Designing a minibinder against the toxin HicA, one residue at a time

The target is HicA from an actinomycetote, the toxin half of a toxin-antitoxin pair. The binder is a 77-residue helical minibinder.

Target, HicA: MTKQKAIIKALRKAAKARNMPFEQAPRKGGNHDIWLLDGKMIVIPRHKEIPELTTASIYKQAAEKLGKDWWK
Binder, starting design: SKEERDRIFKELGIIIYSTLSKMSLDDAQRVALALIKAAYAVVKNSDSEQIREDGNRFIDLVADIGAELYLEAERRQ

Predicted structure:
Amino acid sequence: MTKQKAIIKALRKAAKARNMPFEQAPRKGGNHDIWLLDGKMIVIPRHKEIPELTTASIYKQAAEKLGKDWWK
Amino acid sequence: SKEERDRIFKELGIIIYSTLSKMSLDDAQRVALALIKAAYAVVKNSDSEQIREDGNRFIDLVADIGAELYLEAERRQ
Repeated sequence: MTKQKAIIKALRKAAKARNMPFEQAPRKGGNHDIWLLDGKMIVIPRHKEIPELTTASIYKQAAEKLGKDWWK
Repeated sequence: SKEERDRIFKELGIIIYSTLSKMSLDDAQRVALALIKAAYAVVKNSDSEQIREDGNRFIDLVADIGAELYLEAERRQ
């Protein structure tokens, strides 16, 4: 399990290093938070703890902008 | 009616899952995100509370299907 906060922190750090905006898209309700990484939508489950396979899926969503294996 | 809307969303979920499961995982993810992006825009721009509720429900439906397909692909490997 990986904390949602840790996923967001990793994304924010990597985006900052590459001078890309990373900001949360506002959303009322629902079971997912939506973030915008340089205009690309990143969808993250609205849970404190995220399963490892789901965490990997989120990182792969971002790889288009942040590069292959960026989270390593 | 609520019953009819629930039935429609169940049928829609079956159609979306069936369609996306026939694609590569990369293509299915790309399509799922495009659907979510379109629904998000509808929710943000609609004056109708019912459309906003349906759009929000659609976003979660597609996101859950995308996650399901990813997990299924990992199990087969």

The site combines three pieces of HicA: a loop from A25 to N31, strand residues including H32, I34, K40, M41 and V43, and a helical stretch from L53 to Q61. It mixes greasy patches with positive charge from R27, K28, K40 and K60. The binder meets it with helices 2 and 3. In the starting design, helix 2 contributes Q29, I36, K37 and Y40, and helix 3 contributes a longer row from N56 to E74. Each mutant below is compared with the working design, the best one so far. Structures and binding effects alike are computed estimates, and only experiments could confirm them.

1. The first mutant is D60N, on helix 3 of the binder. D60 forms a salt bridge with the target's R27, hydrogen-bonds to H32 and to the backbone of N31, and rests against G30 and N31. Under D60N, the interface with the target is predicted to become much weaker, so the working design stays as it was. The model no longer settles on a reliable pose, so N60's own contacts can't be read. Asparagine is close to aspartate in size but carries no charge, so the lost attraction to R27 is a likely reason.

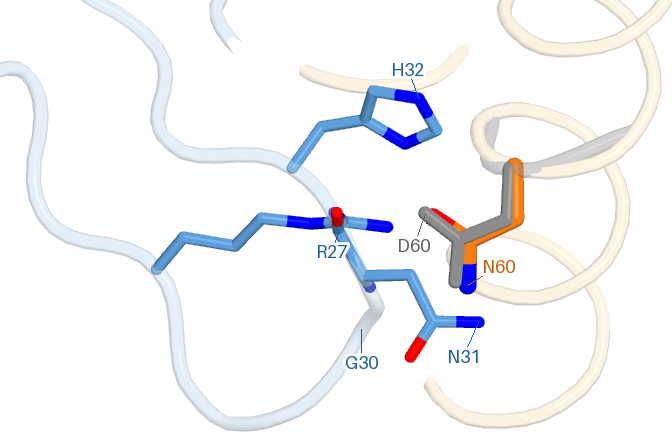
D60N on the binder, with the old side chain in gray, the new one in orange and target residues R27, G30, N31 and H32 in blue. Here and below, any dashes link polar atoms that lie close in one sampled model; a bond that most other predictions lack is treated as absent in the text.

2. K44Q sits near the end of helix 2, where K44 has no lasting contact with the target. Predicted affinity for the target after K44Q: improved, and the replacement is carried forward. Q44 only grazes P26, while I36, elsewhere on the helix, gains a contact with M41. Removing a positive charge near the basic R27 and K28 may help, though the contacts are too slight to settle it.

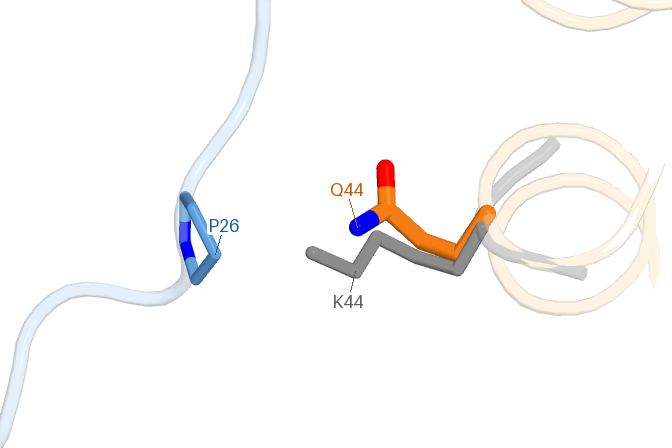
K44Q on the binder, shown beside target residue P26.

3. L71N swaps a greasy side chain for a polar one on helix 3, where L71 lies against the target's L53. The computed affinity of this mutant is about matched to the working design, which is kept. N71 still touches L53. Around it, D26 gains a salt bridge with K60, while Y70 gives up its contacts with K60 and leans on L53 and A56 instead. These gains and losses may roughly cancel.

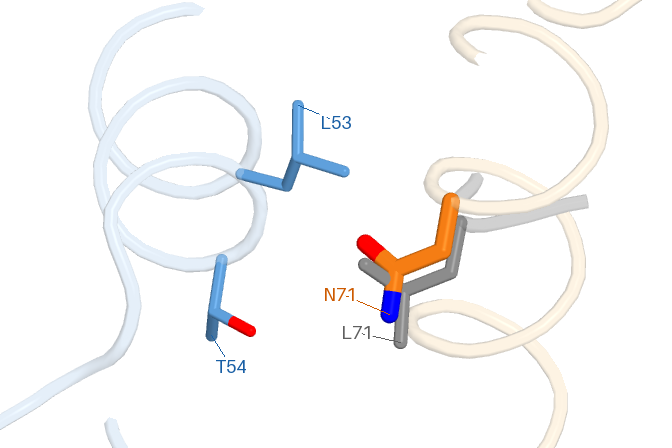
L71N on the binder, with target residues L53 and T54.

4. N56Y falls at the start of the helix 3 contact row. N56 bonds to the target twice: its backbone to R27, and its side chain to the backbone of K28. With N56Y, the interface is expected to become far weaker, and the replacement is dropped. No dependable pose emerges, so Y56 has no contacts to report. Tyrosine is much bulkier than asparagine, and crowding against the loop is a plausible cause.

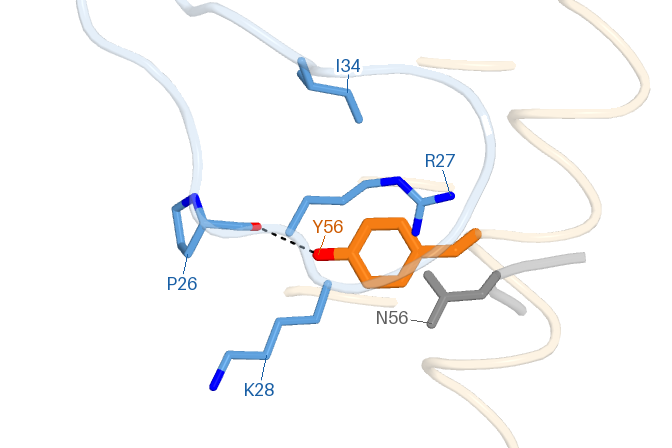
N56Y on the binder, with target residues P26, R27, K28 and I34.

5. L33P is in the middle of helix 2, where L33 makes light contact with K40, M41, V43 and Q61. Modelled affinity after L33P: reduced, so the working design is unchanged. P33 keeps faint contacts with K40, M41 and Q61 but loses V43, and Y70 trades its hydrogen bond to K60 for a contact with A56. Proline fits poorly inside a helix, which probably matters more than the small change in contacts.

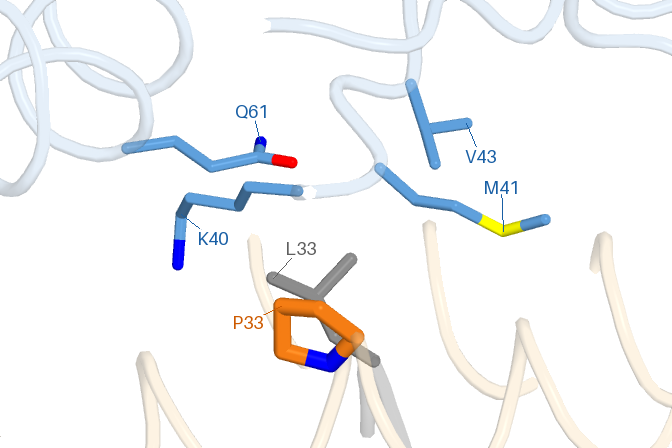
L33P on the binder, with target residues K40, M41, V43 and Q61.

6. L33M tries the same position with another greasy side chain, in place of the leucine that lightly touches K40, M41, V43 and Q61. Its predicted affinity is level with that of the working design, which stays. M33 settles more firmly against V43, but I36 loses M41. Methionine resembles leucine in size and polarity, so a small net effect is unsurprising.

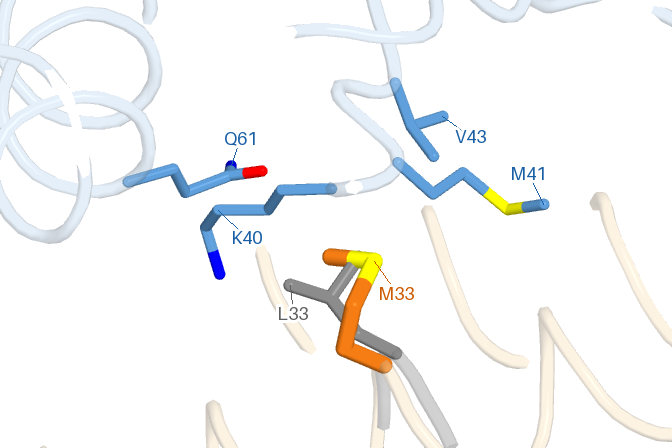
L33M on the binder, with target residues K40, M41, V43 and Q61.

7. E74Y lies near the far end of helix 3, where E74 rests against L53. Under E74Y, the interface is predicted to become neither stronger nor weaker, and the replacement is not kept. Y74 holds the contact with L53. L33 now meets Q61, and Y70 reaches L53 and A56, but D64 loses its hydrogen bond to H32. The aromatic ring seems to offer L53 little that the glutamate did not.

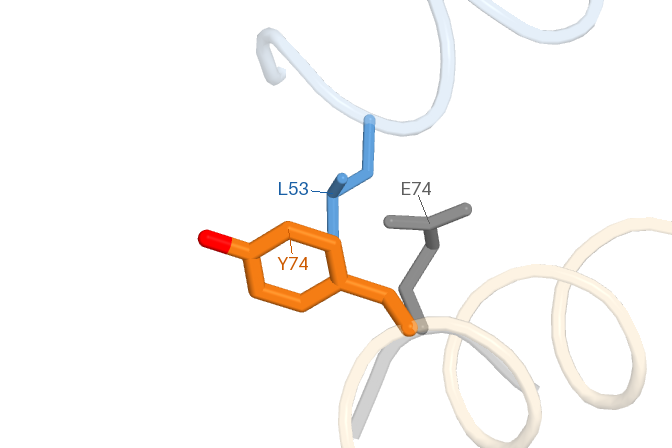
E74Y on the binder, with target residue L53.

8. Q29E is on helix 2, where Q29 makes only light contact with S57 and Q61. Predicted affinity after Q29E: improved, and E29 joins the working design. The new side chain forms a salt bridge with K40 and sits against Q61, while I36 loses its contacts with M41 and V43. The new charge pairing likely outweighs those greasy losses.

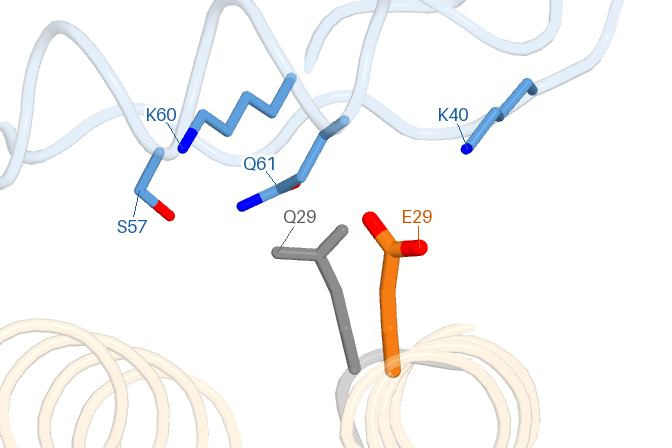
Q29E on the binder, with target residues K40, S57, K60 and Q61.

9. Y40R replaces the main aromatic residue of helix 2. Y40 nestles among A25, P26, I34 and M41, and its side chain hydrogen-bonds to the backbone of P26. The mutant's modelled affinity is greatly decreased relative to the working design, which stands. The pose can't be trusted, so R40's contacts are unknown. A charged side chain is a poor substitute for an aromatic ring in a largely greasy pocket, which may explain the drop.

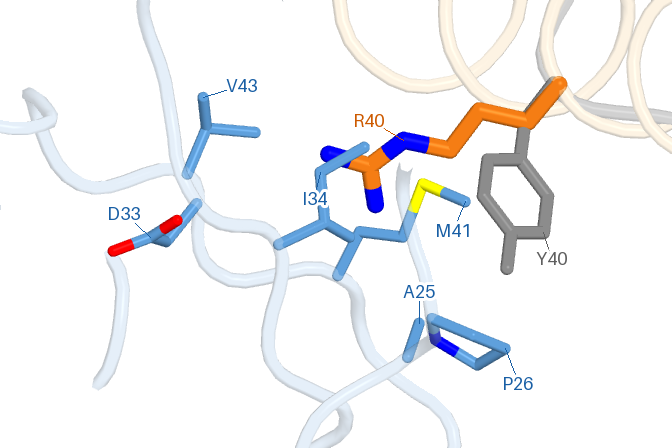
Y40R on the binder, laid onto the earlier pose, with target residues A25, P26, D33, I34, M41 and V43.

10. I59Q, on helix 3, changes a greasy residue that lies against the target's R27. With I59Q, the interface is expected to become much weaker, and I59 is retained. Again there is no reliable pose from which to read new contacts. Glutamine is polar where isoleucine is greasy, so lost greasy packing is a reasonable guess, but one contact with R27 hardly accounts for so large an effect.

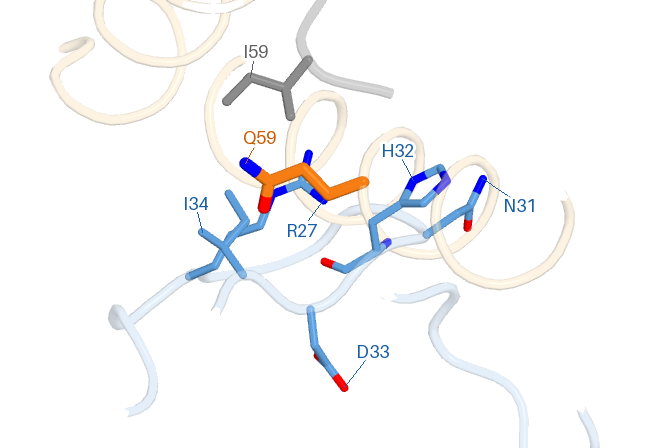
I59Q on the binder, laid onto the earlier pose, with target residues R27, N31, H32, D33 and I34.

11. D60Y returns to the aspartate that pairs with R27, hydrogen-bonds to H32 and the backbone of N31, and lies against G30, N31 and H32. Computed affinity for the target after D60Y: sharply reduced, so D60 remains. The model finds no dependable pose. Like asparagine at this position, tyrosine lacks the negative charge that pairs with R27, and that shared loss is the simplest explanation.

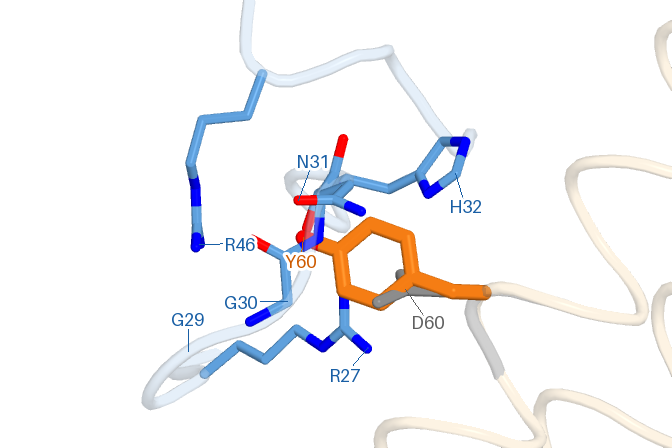
D60Y on the binder, laid onto the earlier pose, with target residues R27, G29, G30, N31, H32 and R46.

12. A67F places a large aromatic side chain on helix 3, where the small A67 has no lasting contact with the target. The predicted affinity of this mutant is greatly increased relative to the working design, and F67 is carried forward. It packs against H32, V43, P45, T54, S57 and I58, linking the strands to the helix. The likely reason is size: phenylalanine fills space that alanine leaves empty.

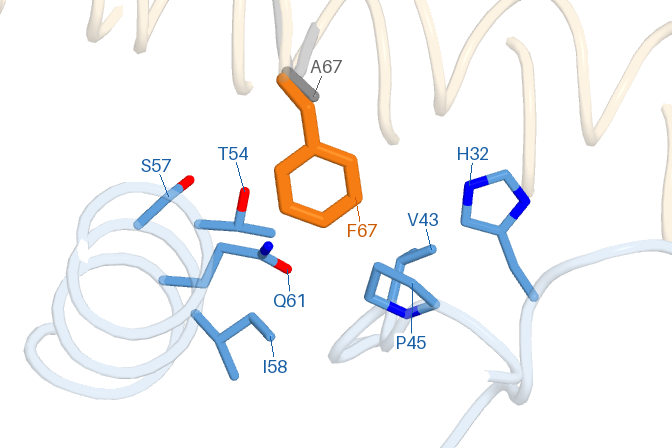
A67F on the binder, with target residues H32, V43, P45, T54, S57, I58 and Q61.

13. L33N brings a polar side chain to position 33, where leucine lightly touches K40, M41 and V43. Under L33N, the interface is predicted to become weaker, and L33 stays. N33 does gain a hydrogen bond to the backbone of M41, but E29 now sits close to the target's E64, and like charges repel. Lost greasy contact may also contribute.

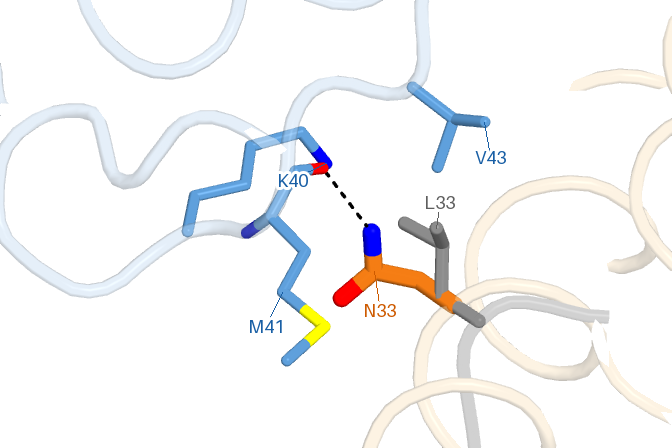
L33N on the binder, with target residues K40, M41 and V43.

14. A32K adds a long, charged side chain to helix 2, where A32 has no lasting contact. Expected affinity after A32K: reduced, and the working design is kept. K32 just brushes Q61, while E29 loses its salt bridge with K40. Another positive charge near an already basic part of the target is a likely drawback.

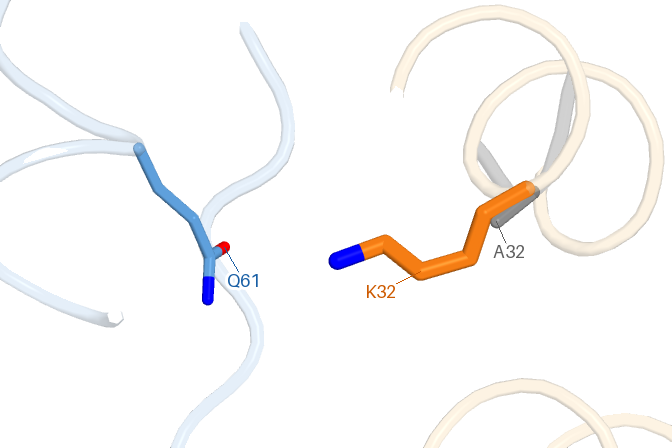
A32K on the binder, with target residue Q61.

15. D47S changes a loop residue, D47, that has no lasting contact with the target. The mutant's computed affinity is about matched to the working design, which remains in place. S47 makes no lasting contact either, which fits a position away from the interface.

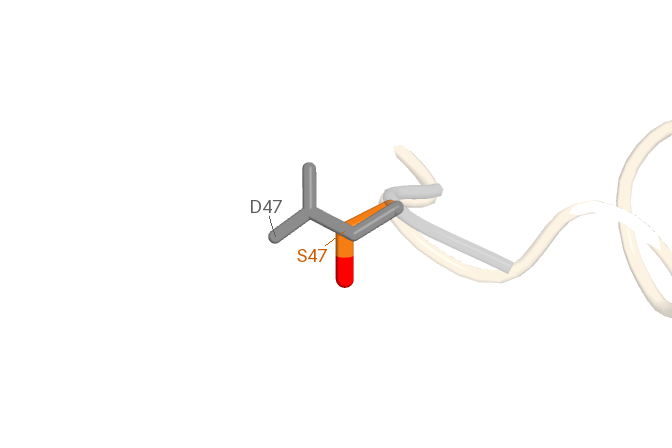
D47S on the binder, where no target residue is close enough to be drawn.

16. Y70A trims a tyrosine on helix 3 that packs against A56, S57 and K60 and hydrogen-bonds to K60. With Y70A, the interface is predicted to become far weaker, so Y70 stays. A70 only grazes L53 and T54. The change spreads: E29 swaps its salt bridge with K40 for a hydrogen bond to S57, K37 loses M41, and Y40 loses its hydrogen bond to the backbone of P26. Alanine is probably too small to hold this part of the interface in place.

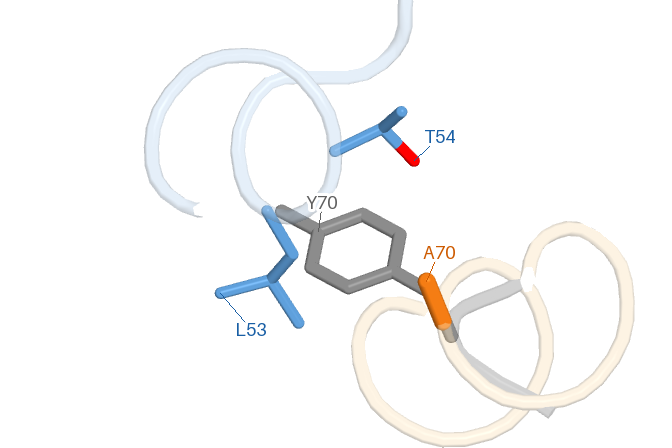
Y70A on the binder, with the old binder laid onto the new pose and target residues L53 and T54.

The best design overall is therefore the start plus K44Q, Q29E and A67F, and its predicted binding is far better than that of the starting design.

Binder, final design: SKEERDRIFKELGIIIYSTLSKMSLDDAERVALALIKAAYAVVQNSDSEQIREDGNRFIDLVADIGFELYLEAERRQ

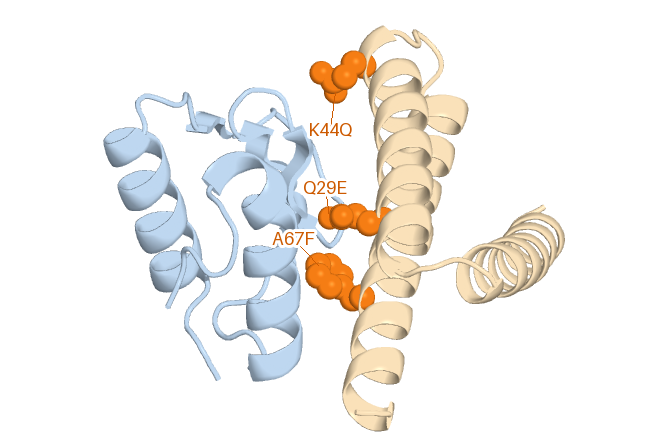
The whole final complex, with the target in pale blue, the binder in pale orange and the changed side chains as orange spheres.

What does HicA want from a binder here? The predictions favor a negative charge at 60 to meet R27, since both uncharged replacements fare far worse. They also favor a compact asparagine at 56, a greasy residue at 59 and tyrosine at 40, although each of these rests on a single replacement. On the other side of the site, a large aromatic at 67 brings the biggest predicted gain, tyrosine at 70 looks important, and glutamate at 29 suits K40.

Position 33 accepts leucine or methionine, but not proline or asparagine. Positions 71 and 74 tolerate the one change tried at each, so their contacts with L53 seem less critical. Glutamine at 44 is favored for reasons the contacts leave unclear, and 47 appears neutral. What to avoid is losing the charge at 60, putting bulk at 56, placing a charged residue in the pocket around Y40, shrinking Y70, and adding positive charge at 32, close to the target's own lysines.